The target was the ribosomal silencing factor RsfS from Verrucomicrobiota, with the sequence: MANKPTRSHDPETLRVLSAIRAALEDKKAEDIVMLDVGEKSSITNYLVLATGTSEPHLRALRIEVDRVLDETGTEILGRDAEPGSGWVVVDAFDIMVHVFLPEMRAHYQIERLWGDAAALSAEEVGASLR

The starting design was a 69-residue minibinder with the sequence: SREELERELERLREEHRELKRKQAEILAEQAAEEMSPEEYEEELAEANKILDLIFGWRARYYIRRWRRQ

Predicted complex (target, then binder):
Amino acid sequence: MANKPTRSHDPETLRVLSAIRAALEDKKAEDIVMLDVGEKSSITNYLVLATGTSEPHLRALRIEVDRVLDETGTEILGRDAEPGSGWVVVDAFDIMVHVFLPEMRAHYQIERLWGDAAALSAEEVGASLR
Amino acid sequence: SREELERELERLREEHRELKRKQAEILAEQAAEEMSPEEYEEELAEANKILDLIFGWRARYYIRRWRRQ
């Protein structure tokens, strides 16, 4: 019956989010945003958005996200929807990661799809690890 | 149960439709500023392909989990 994840900020999920953010930062992703969409979405709880500078950079970022998800035991439902599209997605059920080239990020503005979802601060994610 | 699977698939379809509608609205705003009608149609088609794939992954996942119960 695990059709939609627990809504409260589960410490283990926040730990995974923190690891994803760190991996994206280490690989020089730009404009990293984490959103709590659980009140607006019926199918997931968190979005991670980031910007890469080239198609090879998007691939490198996706590979790092895959590594973090694998190391934390997080199941991946799908990835690499459209090679060469300037938009890479990794669907991890509770968490969806979207990485874009700048032009694609500006055109799609994915964060607006879930209205006024609350952004998670680094402090909120870091504090829950304690 | 099959009833629970059907409820989850309906929630998935509903969100899928809503996100596609909202994405079309966002791109229409961009078209008014910098995008030709042809560019708008191409960008919307690309976004719809990606949204369709994501929701397909989820549908298959829900069905597989249900069958294992």

The binder was modelled as two helices. The first ran from the target loop carrying Ser41, Ser42 and Ile43 to a largely helical stretch spanning His107 to Trp114. The second crossed the target's strands, over Trp87, Val89, Met96, Asp91 and Leu77, and reached the loop residue Phe93. Every gain, loss or lack of effect described here is a computational estimate, as is every structure; none was measured. In each round, substitutions were made in the best design so far, termed the parent.

Round 1 combined Glu8Gln + Ile50Leu + Arg58Val + Arg65Met. Binder Glu8 and Arg65 had no stable partners, while Ile50 rested on target Trp87. Arg58 formed a salt bridge with target Asp91, hydrogen-bonded to the backbone of Ile43 and Phe93, and lay against those two residues, Leu77 and Met96. The variant scored below the parent and was dropped. Leu50 extended to target Asp80 and Val89, whereas Val58 kept only nonpolar contact with Ile43 and Phe93. Leaving target Asp91 without this polar partner may have contributed, although the substitutions could not be separated.

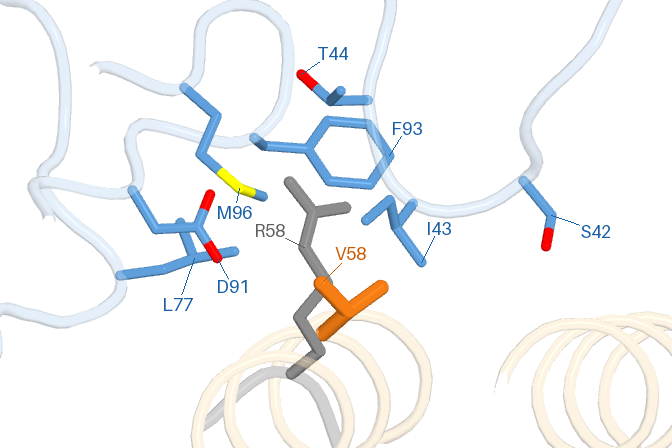
Arg58Val beside target Ile43, Asp91 and Phe93, with the old side chain in gray, the new one in orange and target residues in blue. The close-ups each come from a single predicted structure, whose polar contacts are dashed; a bond that most other predictions lack is treated as absent in the text.

Round 2 tested Glu8Asp + Ile26Phe + Leu53Pro + Arg58Glu. Glu8 was again free and Arg58 paired with target Asp91, while Ile26 touched target Gln109 and Arg112, and Leu53 touched target Ala81. The combination was computed to be strongly unfavorable, and no reliable bound arrangement emerged. A proline within the second helix and a carboxylate facing Asp91 were both plausible causes.

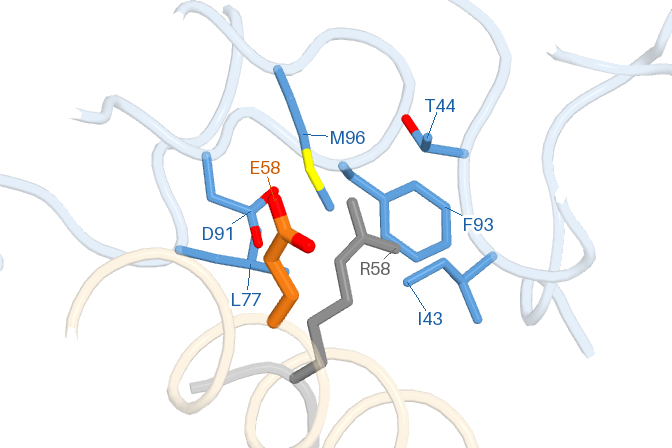
Arg58Glu, superimposed on the parent's pose, near target Ile43, Asp91 and Phe93.

Round 3 made Arg58Asn alone, replacing the long side chain that spanned target Ile43, Leu77, Asp91, Phe93 and Met96. The variant was predicted to bind better and became the parent. Asn58 simply hydrogen-bonded to Asp91, while binder Glu43, Ala47 and Leu53 gained packing against target Tyr108, Trp87 and Asp80, respectively. A compact amide may have satisfied the target's carboxylate while letting the second helix settle more comfortably on the strands.

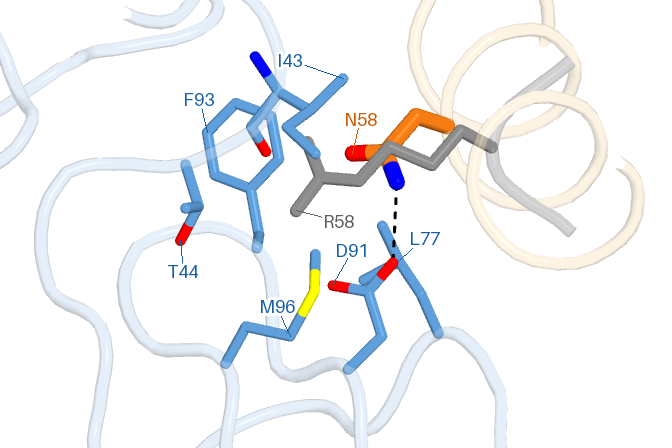
Arg58Asn among target Ile43, Leu77, Asp91, Phe93 and Met96.

In round 4, Leu19Ile + Phe55His altered a leucine lying against target Leu113 and Trp114 and a phenylalanine that no longer had a steady partner. The pair came out far behind in the prediction, and the binder could not be placed with confidence. Branching close to the backbone may have fitted poorly at position 19, or losing Phe55 may have disturbed the binder's own packing.

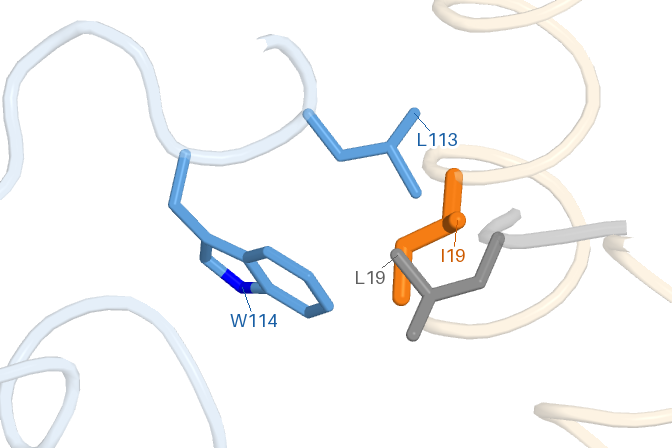
Leu19Ile beside target Leu113 and Trp114.

Round 5 introduced Gln23Lys + Leu53Arg. Gln23 had touched target Tyr108 and Leu113 and hydrogen-bonded to the Tyr108 backbone; Leu53 had rested on target Asp80. The variant was markedly inferior by the score. Lys23 added a hydrogen bond to the backbone of target His107 and Arg53 formed a salt bridge with Asp80, but binder Leu27 and Glu43 lost their packing on Tyr108. The new polar bonds possibly failed to repay the cost of placing charge against a largely hydrophobic patch.

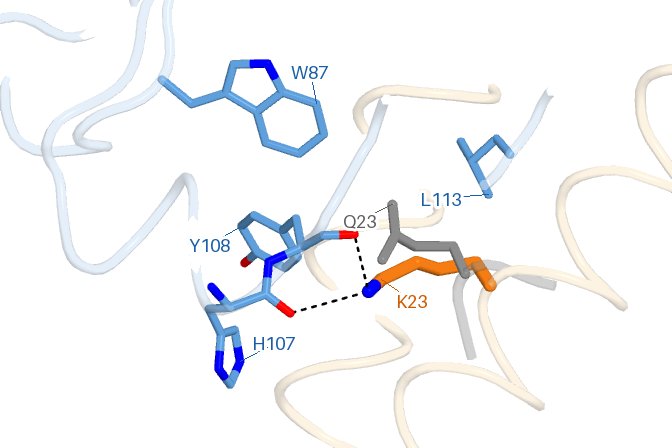
Gln23Lys with target Trp87, His107, Tyr108 and Leu113.

Round 6 isolated Ile50Leu, at the position facing target Trp87. This variant scored below the parent, even though leucine also reached target Asp80 and Val89. The contacts did not explain the loss, but they showed that touching more of the target need not improve a design.

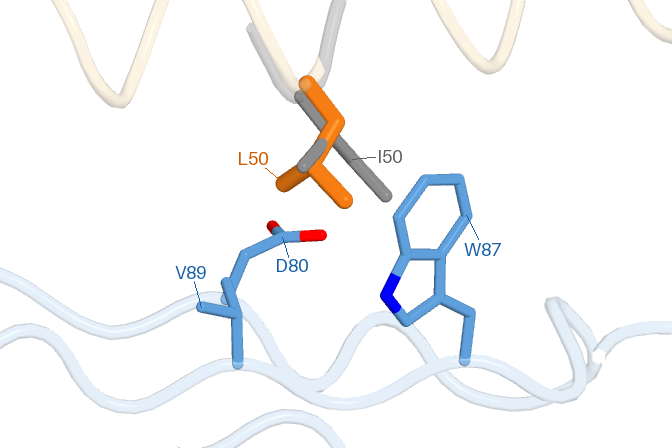
Ile50Leu over target Asp80, Trp87 and Val89.

Round 7 examined Tyr61Leu, where the tyrosine had lain against target Leu77 and Phe93. The variant was predicted to bind much worse. Leucine kept both neighbors, but binder Trp57 lost contact with Leu77, and Ala47 with target Trp87. The broad aromatic ring probably supported the seating of the second helix in a way that leucine could not.

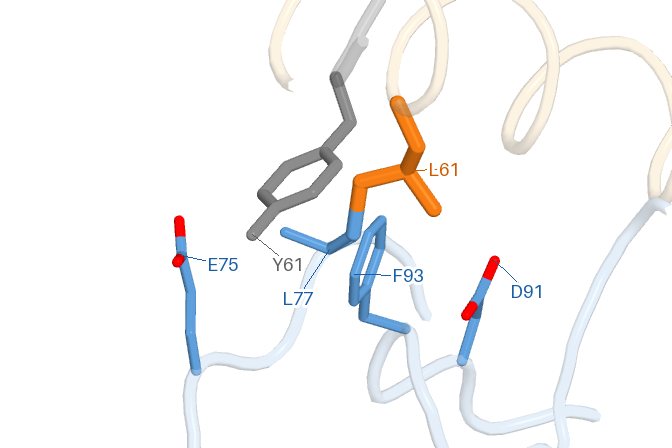
Tyr61Leu near target Glu75, Leu77 and Phe93.

In round 8, Lys22Pro replaced a first-helix residue that leaned on target Leu113. The substitution was computed to be highly unfavorable and left the complex poorly defined. Proline lacks the backbone amide hydrogen needed within a helix, so it probably distorted the segment presenting the neighboring interface residues.

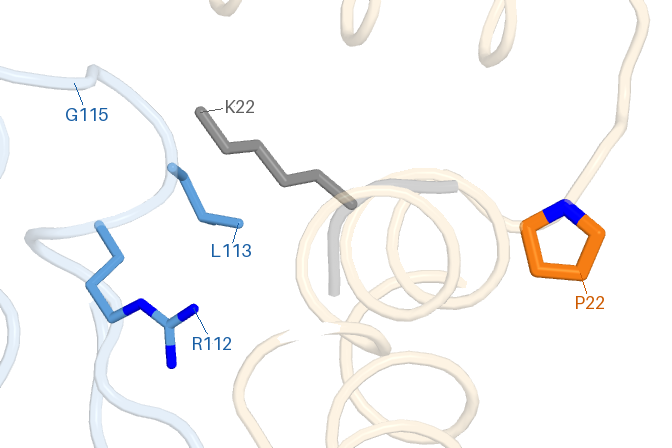
Lys22Pro, overlaid on the parent's pose, beside target Arg112, Leu113 and Gly115.

Round 9 combined Leu12Lys + Leu27Met + Phe55Leu + Tyr61Arg. On the target, Leu12 had touched Ile43, Leu27 had touched His107 and Tyr108, and Tyr61 had touched Leu77 and Phe93; Phe55 had no lasting contact. The variant scored far below the parent. Lys12 exchanged hydrophobic packing for a hydrogen bond to the backbone of target Ser42. Met27 and Arg61 kept their predecessors' neighbors, but binder Gln23 and Glu43 ceased to pack against Tyr108. Removing the ring at position 61 was a likely contributor, given round 7.

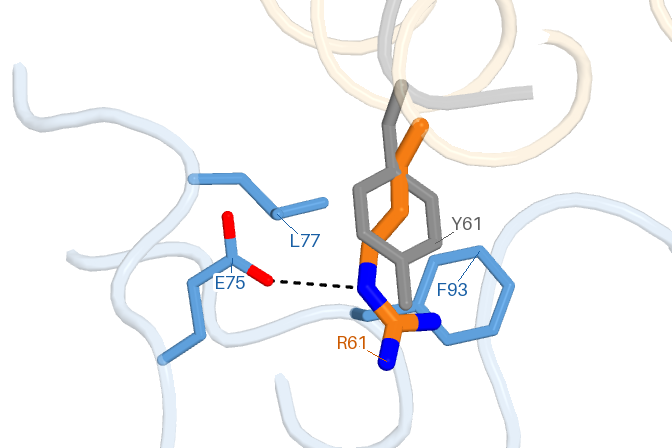
Tyr61Arg with target Glu75, Leu77 and Phe93.

Round 10 paired Glu15Leu + Ile54Phe. Glu15 had hydrogen-bonded to target Ser41, Trp114 and the Ser42 backbone, and Ile54 had fitted against target Ile43 and Met96. The variant came out far behind, with no dependable binding mode predicted. Leucine could not reproduce the glutamate's hydrogen bonds, and phenylalanine may have been too bulky for its site; either might have accounted for the result.

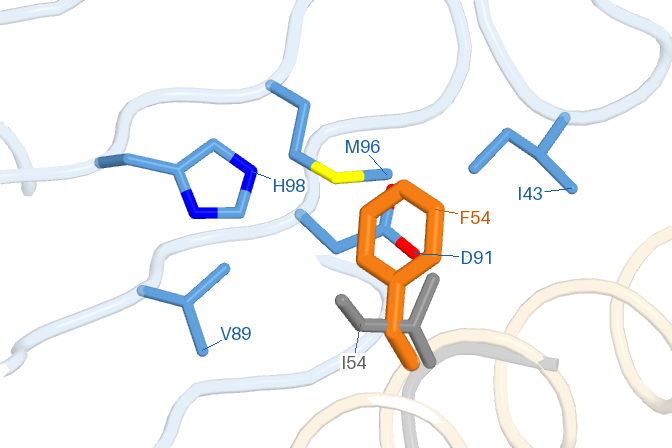
Ile54Phe, placed on the parent's pose, among target Ile43, Val89, Met96 and His98.

Round 11 tested Glu43Leu + Ile50Val. Binder Glu43 had lain against target His107 and Tyr108, hydrogen-bonding to the histidine, and Ile50 had contacted target Trp87. The variant was superior by the score, and both substitutions were carried forward. Leu43 packed against target Met104, His107 and Tyr108, with its backbone hydrogen-bonded to the tyrosine. Val50 stayed on Trp87, and binder Gln30 gained a hydrogen bond to His107. Leucine plausibly suited the methionine and aromatic rings better than a carboxylate had, although neither substitution was tested alone.

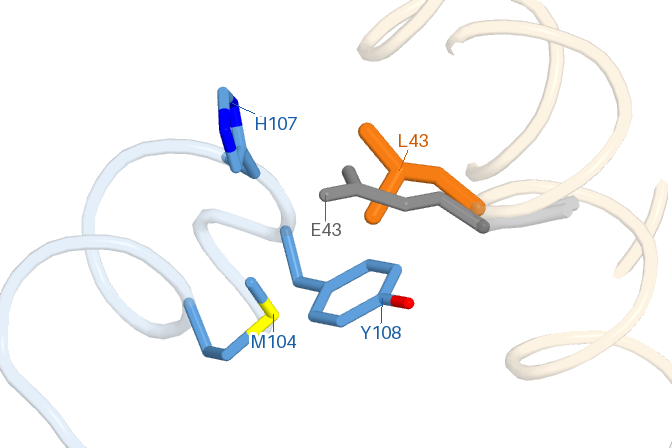
Glu43Leu beside target Met104, His107 and Tyr108.

In round 12, Lys49Arg + Val50Met changed a lysine paired with target Glu82 and the valine on target Trp87. The variant scored about level with the parent, which was retained. Arg49 moved the salt bridge to target Asp80 while still touching Glu82, and Met50 also reached target Asp80 and Val89. Binder Ile54 lost contact with target Ile43, so gains and losses may have offset each other.

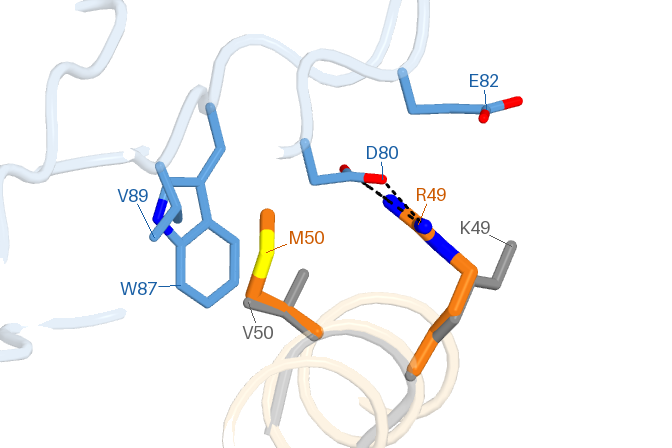
Lys49Arg + Val50Met with target Asp80, Glu82, Trp87 and Val89.

Round 13 tried Glu46Lys + Val50Met. Glu46 had touched target Ser85, close to the similarly charged Asp80 and Glu82, while Val50 lay on target Trp87. The pair was computed to be roughly neutral and was not kept. Met50 again spread across Asp80, Trp87 and Val89, but Lys46 only grazed target Gly84, Ser85, Trp87 and Tyr108. It formed no salt bridge, which may explain why reversing the charge brought no evident benefit here.

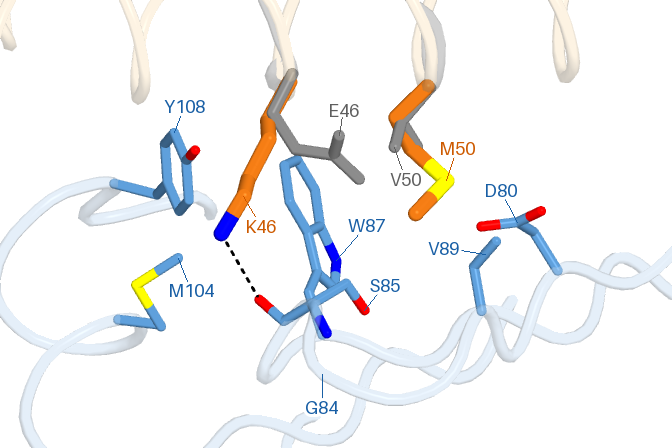
Glu46Lys + Val50Met near target Asp80, Ser85, Trp87 and Val89.

Round 14 applied Val50Met by itself to the contact with target Trp87. Predicted binding was essentially unchanged, and valine remained. Methionine added target Asp80 and Val89, while binder Ile54 parted from target Ile43. As with leucine earlier, a longer reach from position 50 appeared to offer no advantage.

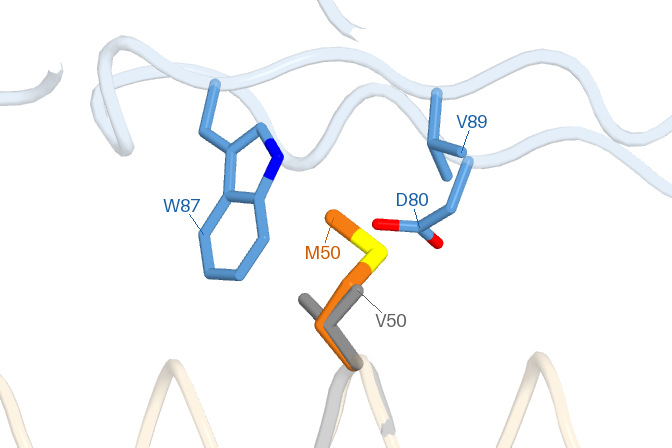
Val50Met over target Asp80, Trp87 and Val89.

Round 15 combined Leu12Ala + Glu15Lys + Leu19Phe + Val50Ala. The target partners had been Ile43 for Leu12, the Ser41 loop and Trp114 for Glu15, Leu113 and Trp114 for Leu19, and Trp87 for Val50. The variant was greatly inferior by the score, and its position on the target was uncertain. Reversing the charge at position 15 probably broke its hydrogen bonds, though the larger residue at 19 and the two alanines could also have spoiled the fit.

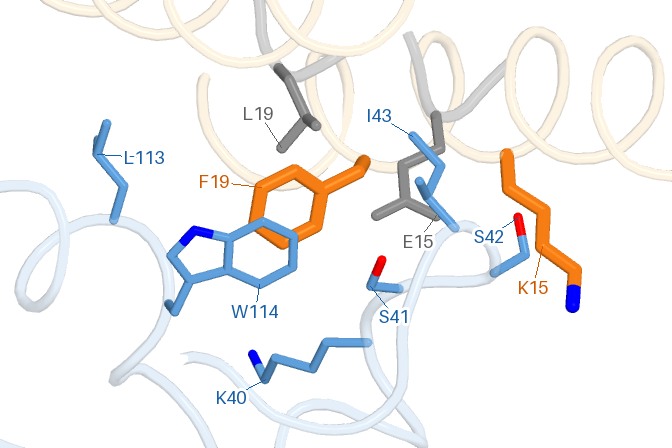
Glu15Lys + Leu19Phe with target Ser41, Ser42, Ile43, Leu113 and Trp114.

Round 16 introduced Leu19Phe + Lys22Ser + Ile26Val + Lys49Ile. Leu19 had touched target Leu113 and Trp114, and Lys22 had both rested on Leu113 and hydrogen-bonded to its backbone. Ile26 had contacted target Gln109 and Arg112, and Lys49 had paired with target Glu82. The variant was predicted to bind far worse and yielded no trustworthy complex. Every replacement of Leu19 had now accompanied a large loss, suggesting a need for leucine's shape, but other substitutions were always present.

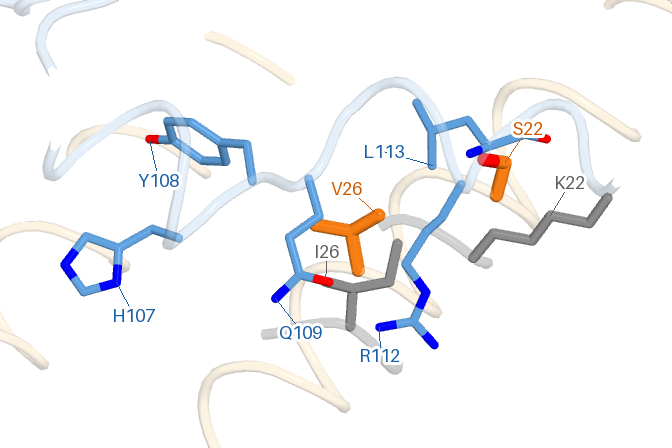
Lys22Ser + Ile26Val, superimposed on the parent's pose, near target Gln109, Arg112 and Leu113.

Round 17 tested Gln23Met + Glu41Arg + Glu46Lys + Tyr62His. Gln23 had lain on target Tyr108 and Leu113, bonding to the Tyr108 backbone, and binder Glu41 had no regular partner. Glu46 sat near target Asp80 and Glu82, while Tyr62 touched target Phe93 and hydrogen-bonded to the Ser42 backbone. The variant came out ahead in the prediction and became the parent, with all four substitutions.

Lys46 now formed salt bridges with Asp80 and Glu82 and rested on target Trp87. Met23 and His62 preserved their predecessors' packing without the hydrogen bonds, Arg41 remained unengaged, and binder Glu15 gained a bond to the backbone of target Ile43. Complementary charge at 46 and a nonpolar side chain at 23 were plausible benefits. However, Lys46 had made no such bridges in round 13, so it could not be credited alone.

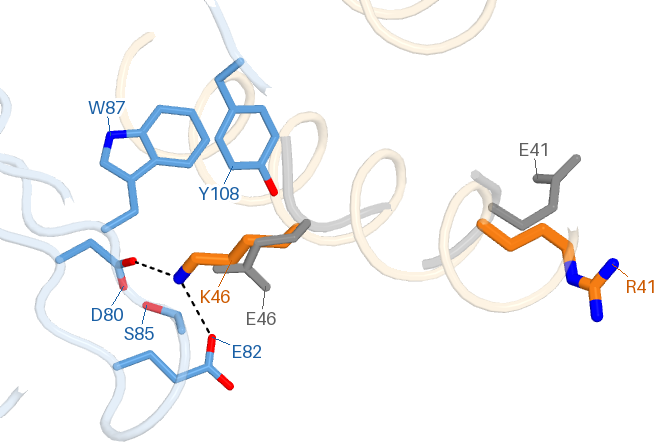
Glu41Arg + Glu46Lys with target Asp80, Glu82, Ser85, Trp87 and Tyr108.

In round 18, Leu43Lys + Lys49Arg altered the leucine on target Met104, His107 and Tyr108 and the lysine paired with target Glu82. The variant scored about the same as the parent and was not adopted. Lys43 lost Met104 but kept the other contacts, presumably through its aliphatic stem and backbone. Arg49 bridged target Asp80 and Glu82, while binder Lys46 lost its bridge to Glu82, suggesting that the charge pairing had mainly been redistributed.

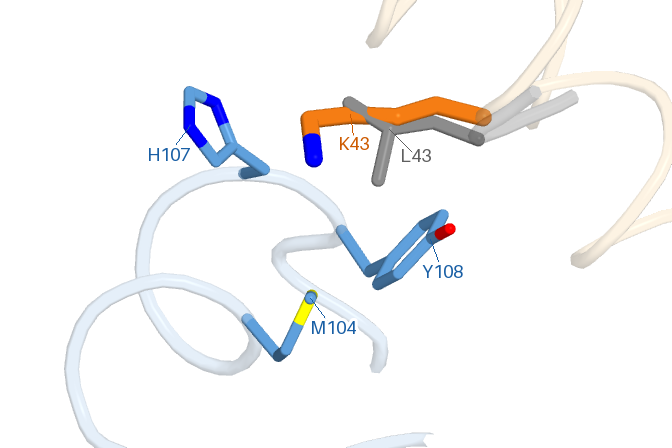
Leu43Lys beside target Met104, His107 and Tyr108.

The best design overall was that of round 17, which carried Gln23Met + Glu41Arg + Glu43Leu + Glu46Lys + Ile50Val + Arg58Asn + Tyr62His. It scored far above the starting design, and its interface was predicted with confidence. Its sequence was: SREELERELERLREEHRELKRKMAEILAEQAAEEMSPEEYRELLAKANKVLDLIFGWNARYHIRRWRRQ

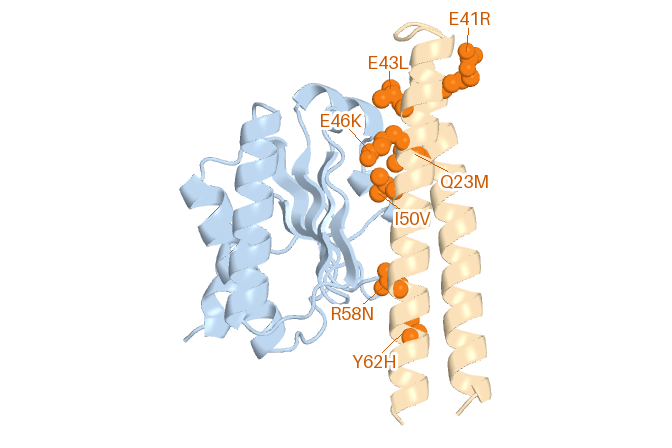
The whole final complex, with the target in pale blue, the binder in pale orange and the side chains that differ from the start as orange spheres.

On the binder's first helix, the predictions favored a hydrophobic face flanked by polar anchors. Leu12 covered target Ile43, and Leu19, Met23, Ile26 and Leu27 followed the target from His107 to Trp114, with Lys22 against Leu113. At one end, binder Glu15 accepted hydrogen bonds from the target's Ser41 loop and Trp114; at the other, binder Glu29 and Gln30 engaged target Arg112 and His107. The case for keeping Glu15 and Leu19 was consistent, although it rested on combined substitutions.

On the second helix, the clearest predicted preferences were for a short polar asparagine at 58, facing target Asp91, and an aromatic tyrosine at 61, against target Leu77 and Phe93. Binder Ile54 and Trp57 supplied packing across the strands. The favored design also placed leucine at 43 against target Met104, His107 and Tyr108, though lysine appeared tolerable, and positive charges at 46 and 49 opposite target Asp80 and Glu82. Valine sufficed at 50 on target Trp87, where methionine added nothing and leucine scored below isoleucine. The predictions argued against proline within the helices and, less directly, against an acid at 58, lysine at 12 or 23, and extra bulk at 19 or 54.